# Side-chain replacements in a minibinder against a YdeI/OmpD-associated protein

The target is a YdeI/OmpD-associated family protein from Chloroflexota.

Target sequence: MNNKLGQPVSDDLALAIQGNVQRLAMWRALRPSCQRGYVRLITEAKRPETRQRRIERVLKMTADYYQRHHQSHQETLKSSKIAS

Starting minibinder, 70 residues: MSKEELEKEIMKYLEENDGFIPFHAGDNTTYFIMPGYLEIFEDDKPPRKVPYKNLSKKDLEFLLEIAQSQ

Folding the sequences together gives this model.
Amino acid sequence: MNNKLGQPVSDDLALAIQGNVQRLAMWRALRPSCQRGYVRLITEAKRPETRQRRIERVLKMTADYYQRHHQSHQETLKSSKIAS
Amino acid sequence: MSKEELEKEIMKYLEENDGFIPFHAGDNTTYFIMPGYLEIFEDDKPPRKVPYKNLSKKDLEFLLEIAQSQ
């Protein structure tokens, strides 16, 4: 089952995001490649406490990314490839 | 530092960061520094895992710089 971005989202992460309008907006601002990686990290956790810490961490990193783009102009970022 | 020493230093920072450190590249790519490998997520491609042994020393130096900036 996929979110509207075409990516599977675990039920526990989905509940944490959908219960808060601001979190949903911040999640939607992530690039798809980042969303894919975050979901995989959460679903790969074997222990419940590791999984919960990763959800909290993902929510924090998502909010931090949004704040940087909300407070600073988005066009200033340039990046380069690694491993090529 | 040797590649082995670089890998050990990266692993120390991963322990402080729940076993992963993400960073962005370009418009379509996100890297995840993982224990023993780099995972690469691209919008239109399956994800790829690159073991540290397949990365150059310069690549590992860059990953350590990323880890240190956390």
């Amino acid at each position: 089952m996929n979110n509207k971005l075409g990516q599977p989202v675990s039920d526990d992460l989905a509940l944490a995001i959908q219960g808060n309008v601001q979190r949903l907006a911040m999640w939607r601002a992530l690039r798809p490649s980042c969303q894919r990686g975050y979901v995989r990290l959460i679903t790969e956790a074997k222990r419940p406490e590791t999984r919960q810490r990763r959800i909290e961490r993902v929510l924090k990193m998502t909010a931090d990314y949004y704040q940087r783009h909300h407070q600073s102009h988005q066009e200033t970022l340039k990046s380069s490839k690694i491993a090529s | 530092m040797s590649k082995e020493e670089l890998e050990k230093e990266i692993m120390k920072y991963l322990e402080e960061n729940d076993g992963f450190i993400p960073f962005h590249a370009g418009d379509n790519t996100t890297y995840f520094i993982m224990p023993g490998y780099l995972e690469i997520f691209e919008d239109d491609k399956p994800p790829r895992k690159v073991p540290y042994k397949n990365l150059s020393k310069k690549d590992l130096e860059f990953l350590l710089e990323i880890a240190q900036s956390q």

All structures and effects on binding described here are computed predictions, not laboratory measurements.

## Phe20Tyr

Replacing Phe20, in a binder loop, with tyrosine is predicted to be helpful. Phenylalanine lies against the target's Leu41, Arg57 and Met61. Tyrosine keeps these neighbours, reaches target Arg54 as well, and forms a hydrogen bond from its backbone to Arg57. Nearby, binder Asp18 loses its salt bridge to that same arginine.

Tyrosine preserves the aromatic ring while adding a polar tip, which plausibly suits a hydrophobic patch bordered by arginines. Phe20Tyr is carried forward in the best design so far.

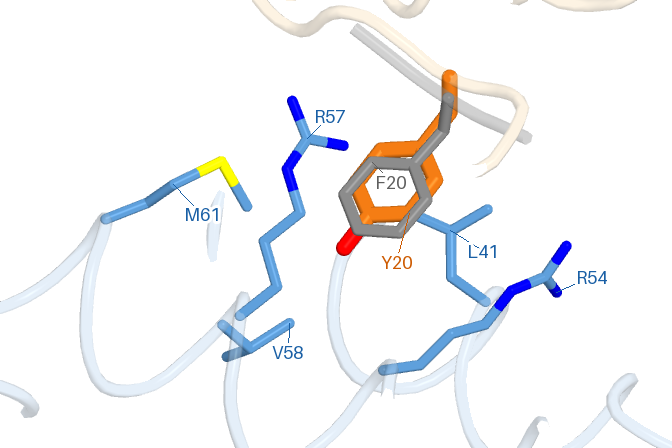
Phe20Tyr, with the old side chain in gray, the new one in orange, and target Leu41, Arg54, Arg57, Val58 and Met61 in blue. Dashes in these pictures mark polar contacts in a single prediction; some don't hold up in repeat predictions, and the text doesn't count them.

## Asp18Glu

With Asp18Glu, the design is predicted to bind far more weakly. The binder's loop aspartate rests against target Arg53 and forms a salt bridge with it. Glutamate retains both interactions and also touches target Arg57, so the contacts do not explain the loss. Its extra methylene group may be hard for the loop to accommodate. Asp18 stays.

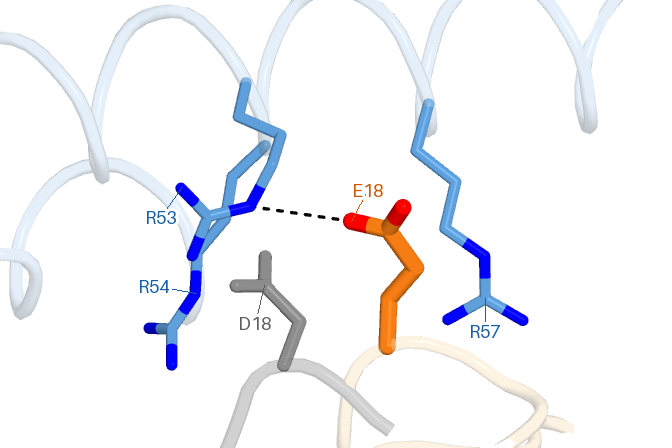
Asp18Glu beside target Arg53, Arg54 and Arg57.

## Glu65Asn

Glu65Asn, in the binder's second helix, is predicted to be harmless, leaving binding about the same. Neither residue makes a lasting contact with the target, which probably explains why shortening the side chain and removing its charge matter so little. The replacement is not kept.

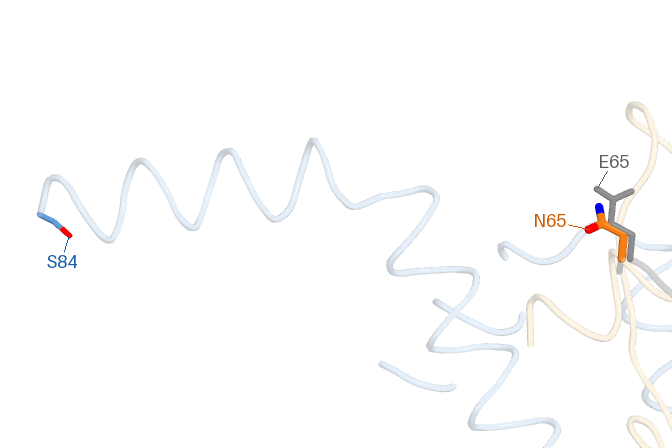
Glu65Asn with target Ser84.

## Ala67Ser

The Ala67Ser design is expected to bind about as well as the best design so far. This position also lies in the binder's second helix, and neither alanine nor serine engages the target steadily. The added hydroxyl apparently has nothing to offer the interface, and Ala67 remains.

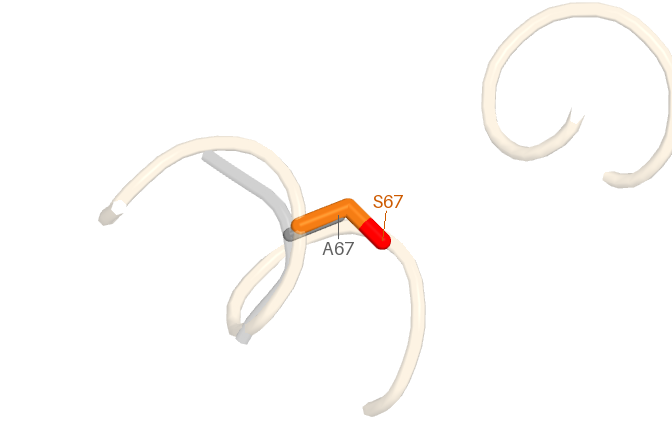
Ala67Ser, with no target residue close enough to be drawn.

## Phe32Ile

Phe32Ile is predicted to be very harmful. From the binder's second strand, the phenylalanine ring covers Gly37, Tyr38 and Leu41 on a target helix. Isoleucine still meets Gly37 and Leu41 but no longer reaches Tyr38, and the backbone of binder Ala25 loses its hydrogen bond to target Arg31.

Because glycine has no side chain, it leaves a shallow hollow on a helix. A broad, flat ring probably fills this space better than a shorter, branched group, although both are hydrophobic. Phe32 is retained.

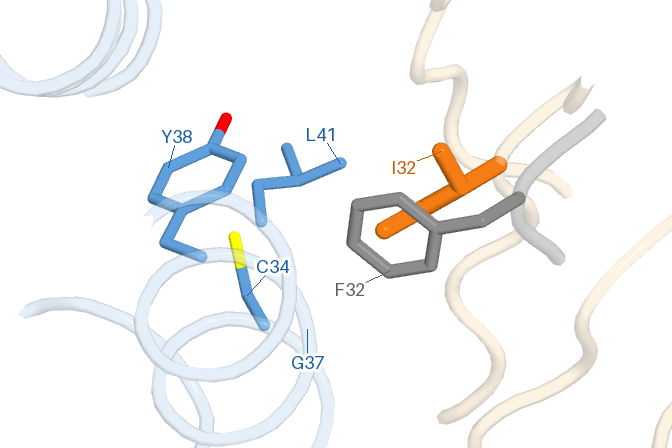
Phe32Ile with target Cys34, Gly37, Tyr38 and Leu41.

## Thr29Glu

Thr29Glu, also in the second strand, is expected to give a much weaker binder. Both residues hydrogen-bond to target Arg31 through the binder backbone, and glutamate gains no salt bridge with it. The unchanged contact leaves the result unexplained. One possibility is that threonine, whose branched side chain favors an extended backbone, helps hold the strand in shape. The replacement is dropped.

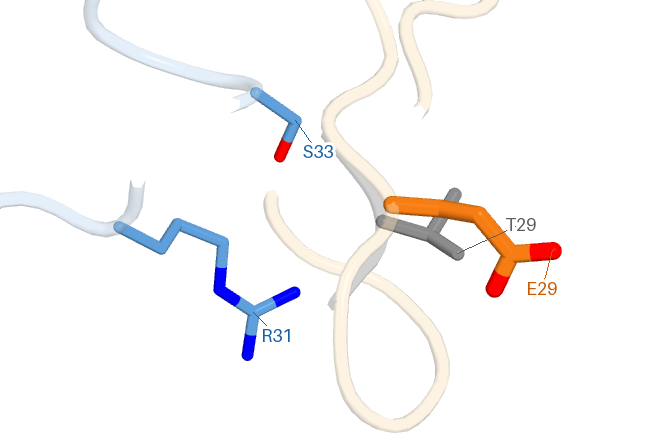
Thr29Glu near target Arg31 and Ser33.

## Phe41Tyr

The design carrying Phe41Tyr is predicted to bind far worse. Phe41, in the binder's third strand, sits against the target's Ser33, Arg36, Gly37 and Arg40. With tyrosine, the binder cannot be placed reliably on the target, so its new contacts are unknown. The ring may occupy a site with no room or hydrogen-bonding partner for a hydroxyl, in contrast to binder position 20. Phe41 stays.

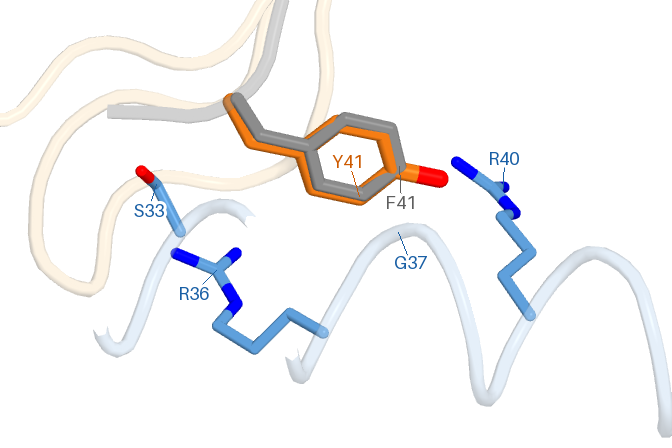
Phe41Tyr laid onto the earlier design's pose, with target Ser33, Arg36, Gly37 and Arg40.

## Thr30Asn

Thr30Asn is predicted to be strongly harmful. This second-strand threonine nestles against target Ser33 and Cys34. It hydrogen-bonds to Ser33 through both backbone and side chain, and also bonds to the backbone of Cys34. The asparagine design yields no dependable arrangement of the complex. Asparagine is polar too, but its amide presumably cannot reproduce the close fit of threonine's hydroxyl and methyl groups. Thr30 is kept.

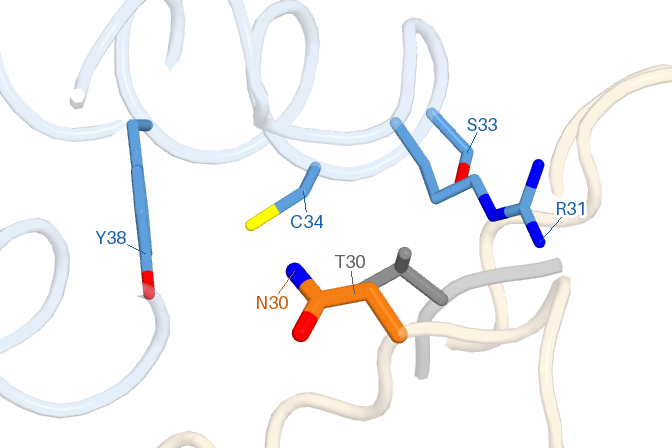
Thr30Asn with target Arg31, Ser33, Cys34 and Tyr38.

## Gly26Leu

With Gly26Leu, the binder is predicted to bind more weakly. The loop glycine makes a backbone hydrogen bond to target Arg31, whereas leucine instead touches Ser79, near the target's C terminus. Binder Leu38 and Leu55 also pick up contacts there, with target Ile82 and Ala83 respectively. Meanwhile, target Ser33 loses its hydrogen bonds with binder Asp43 and with the backbone of binder Thr30.

The new contacts with the target's tail seem a poor exchange for the disturbance at the main site. Gly26 remains.

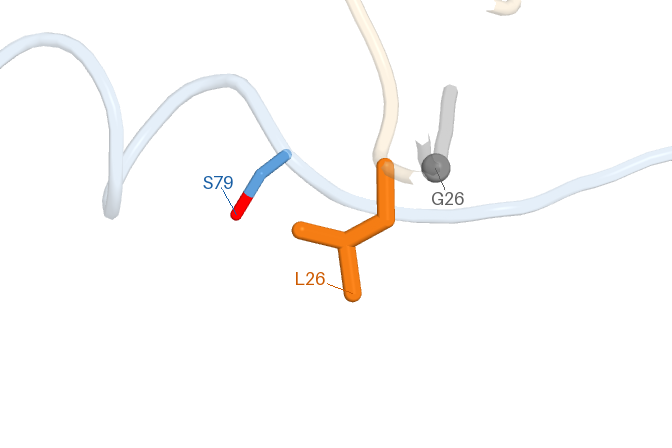
Gly26Leu beside target Ser79.

## Asn28Gln

Asn28Gln, in the same binder loop, is predicted to be harmful. Asparagine only grazes target Arg31 and Ser33, while glutamine makes a backbone hydrogen bond to Ser33. This apparent gain does not account for the outcome, and it shows that an added hydrogen bond need not improve a design. Asn28 stays.

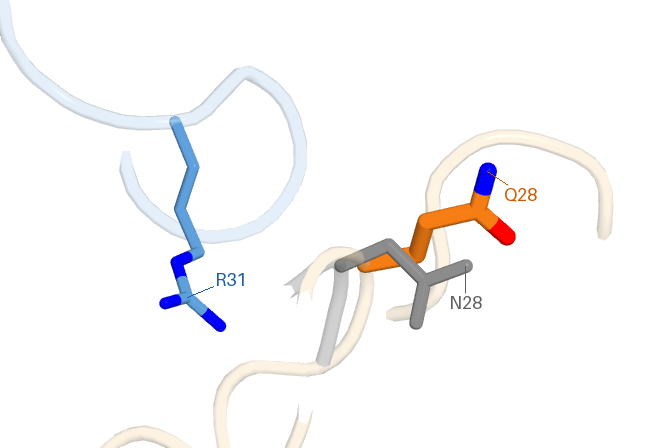
Asn28Gln near target Arg31.

## Asp18Gln

The Asp18Gln design is expected to be a far weaker binder. Aspartate pairs with the positive charge of target Arg53, and neutral glutamine cannot form that salt bridge. The modelled complex is too uncertain to show what it does instead. Since glutamate keeps the charge and also fares badly, this loop position appears to need a short side chain, probably an acidic one. Asp18 is retained.

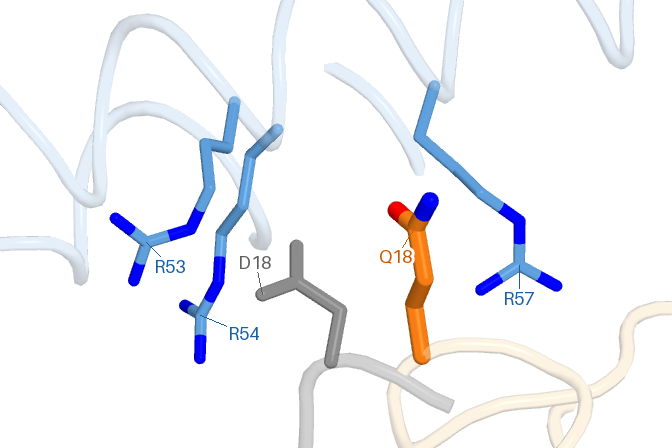
Asp18Gln with target Arg53, Arg54 and Arg57.

## Glu39Arg

Glu39Arg reverses a charge in the third strand, and the design is predicted to bind more tightly. Glutamate lies against target Arg40 and forms a salt bridge with it. Arginine pairs with target Glu44 instead, although its positive charge remains close to Arg40.

The target offers both charges here, one helical turn apart. The long arginine side chain may reach Glu44 well enough to outweigh both the lost pairing and the repulsion. Glu39Arg joins Phe20Tyr in the best design so far.

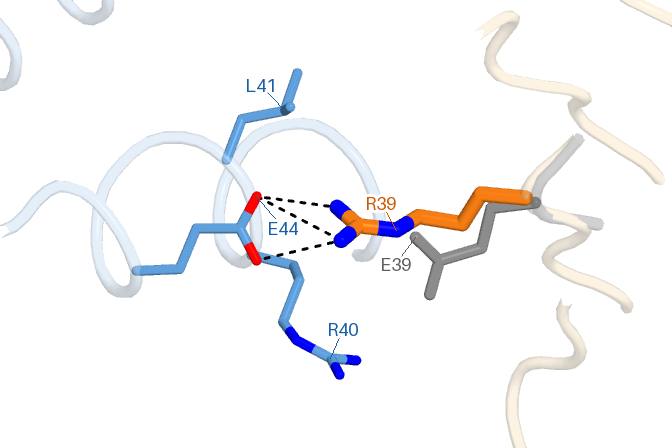
Glu39Arg with target Arg40, Leu41 and Glu44.

## Phe32Val

Phe32Val is predicted to be very harmful. Whereas phenylalanine spans target Gly37, Tyr38 and Leu41, the valine design has no trustworthy placement on the target. Valine suits strands well but is even smaller than isoleucine, so it likely leaves much of this surface uncovered. The replacement is discarded.

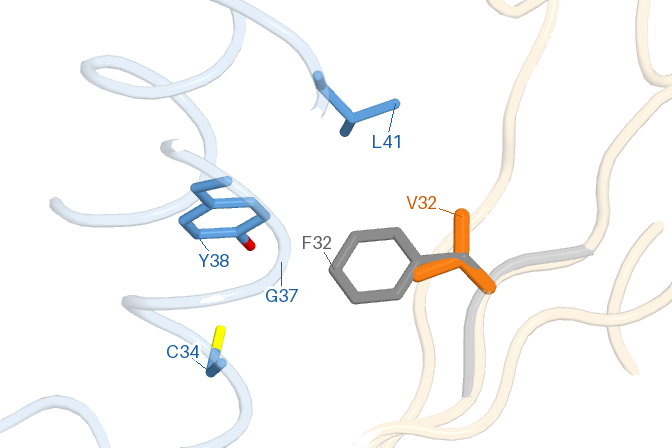
Phe32Val laid onto the earlier design's pose, with target Cys34, Gly37, Tyr38 and Leu41.

## Phe32Ser

The binder with Phe32Ser is predicted to bind much worse. The ring that covers target Gly37, Tyr38 and Leu41 gives way to a small polar group, and the binder's position becomes uncertain. Serine presumably supplies neither the bulk nor the hydrophobic surface that this site needs. Phe32 stays.

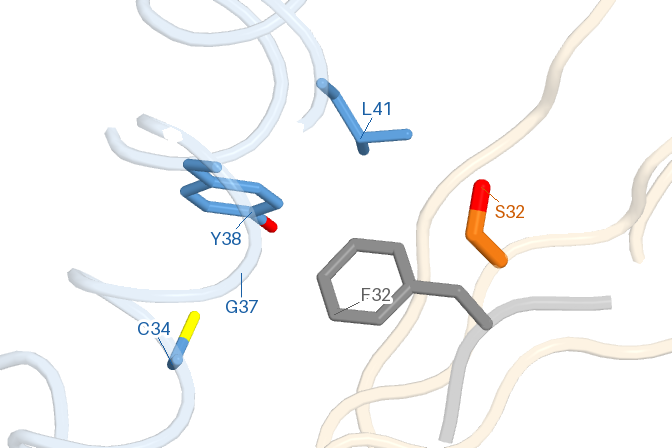
Phe32Ser with target Cys34, Gly37, Tyr38 and Leu41.

## Phe32Lys

Phe32Lys is expected to produce a far weaker binder. The binder adopts a different pose, in which lysine forms a salt bridge with target Glu44 in place of the ring's packing against Gly37, Tyr38 and Leu41. A flexible, charged chain appears to be a poor substitute for the ring even when it finds a partner. Phe32 is again kept.

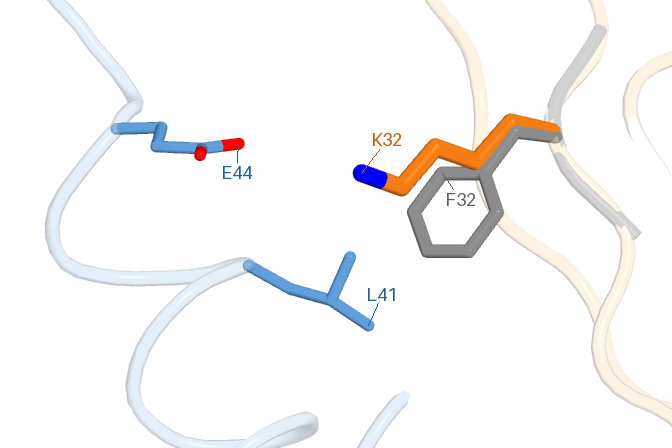
Phe32Lys with target Leu41 and Glu44, the old binder laid onto the new pose.

## Phe41Thr

With Phe41Thr, the design is predicted to bind much more weakly. Threonine hydrogen-bonds to the backbone of target Ser33 but gives up the ring's packing along Ser33, Arg36, Gly37 and Arg40. The backbone bond from binder Ala25 to target Arg31 also disappears. Taken with the tyrosine result, this suggests a site that needs a large ring without a polar tip. Phe41 remains.

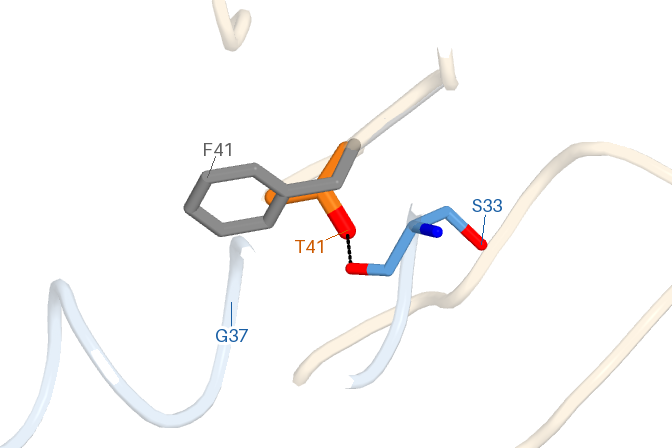
Phe41Thr with target Ser33 and Gly37, the old binder laid onto the new pose.

## Gly26Gln

Gly26Gln is predicted to be harmless, with binding essentially unchanged. Glutamine gives up glycine's backbone hydrogen bond to target Arg31 and only brushes target Leu77. Binder Asn28 gains a backbone hydrogen bond to target Ser33, while binder Asp43 loses its bond to that residue's backbone.

The link from position 26 to Arg31 therefore seems dispensable. Unlike leucine, glutamine leaves binder Thr30's backbone bond intact, which may explain the milder result. It brings no gain and is not carried forward.

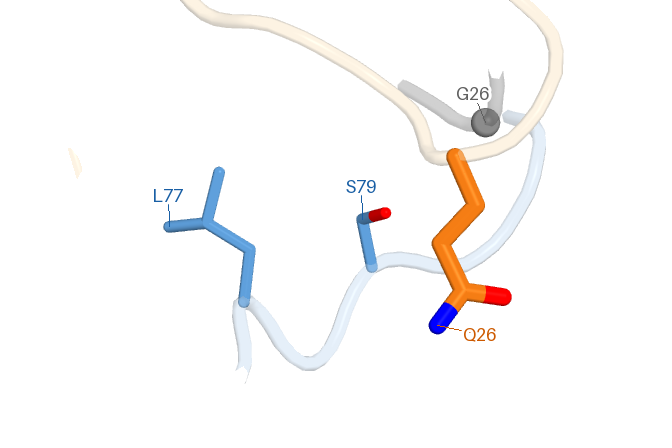
Gly26Gln with target Leu77 and Ser79, the old binder laid onto the new pose.

## Thr29Tyr

The Thr29Tyr design is predicted to bind far worse. The backbone hydrogen bond to target Arg31 persists, and binder Asp43 exchanges its bond to the backbone of target Ser33 for one from its own backbone to target Arg36. These modest shifts hardly explain so large a loss. Tyrosine, like glutamate, lacks threonine's compact, branched shape and its hydroxyl near the backbone, either of which may support the local fold. Thr29 stays.

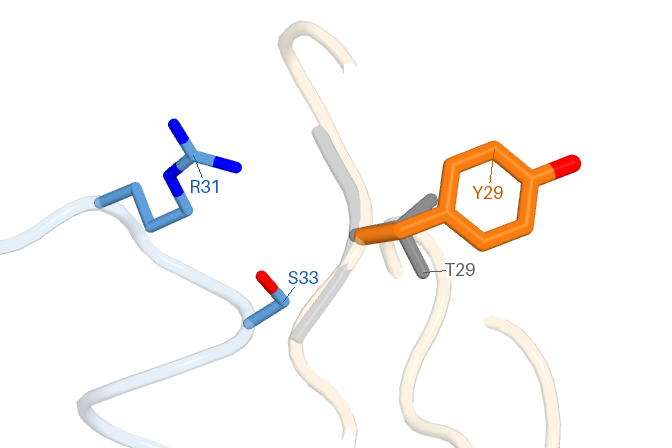
Thr29Tyr near target Arg31 and Ser33.

## The final design: Phe20Tyr with Glu39Arg

The best design overall carries Phe20Tyr and Glu39Arg, and it is predicted to bind far better than the starting minibinder, with a confidently modelled interface.

Final sequence: MSKEELEKEIMKYLEENDGYIPFHAGDNTTYFIMPGYLRIFEDDKPPRKVPYKNLSKKDLEFLLEIAQSQ

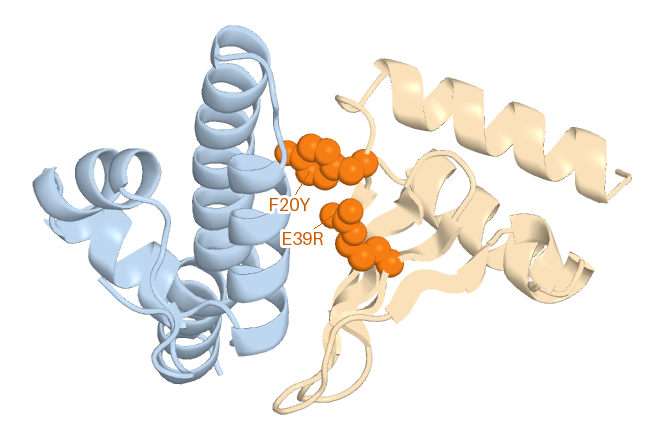
The whole final complex, with the target in pale blue, the binder in pale orange, and the Phe20Tyr and Glu39Arg side chains as orange spheres.

## What this target wants from a binder

The predictions favor a binder that lays aromatic rings over the target helix around Gly37, with phenylalanine at binder positions 32 and 41. Tyrosine is preferred at binder position 20, against target Leu41, Arg57 and Met61. Binder Pro22, His24 and Met34 extend the packed surface, although no replacement tests them.

Around this core, the favored binder residues are a short aspartate at 18 for target Arg53, an arginine at 39 for target Glu44, and a threonine at 30 for target Ser33 and Cys34. Threonine is also preferred at 29, perhaps for structural reasons. The binder's backbone adds hydrogen bonds to target Arg31, Arg36 and Arg57.

The predictions argue against removing the ring at binder position 32 or 41, adding a hydroxyl to Phe41, lengthening Asp18 or Asn28, and placing leucine at 26. The replacements at binder positions 65 and 67, which lack steady contact with the target, make little difference. At the interface, even a chemically conservative replacement can be costly, and a new polar contact is not predicted to make up for lost aromatic packing.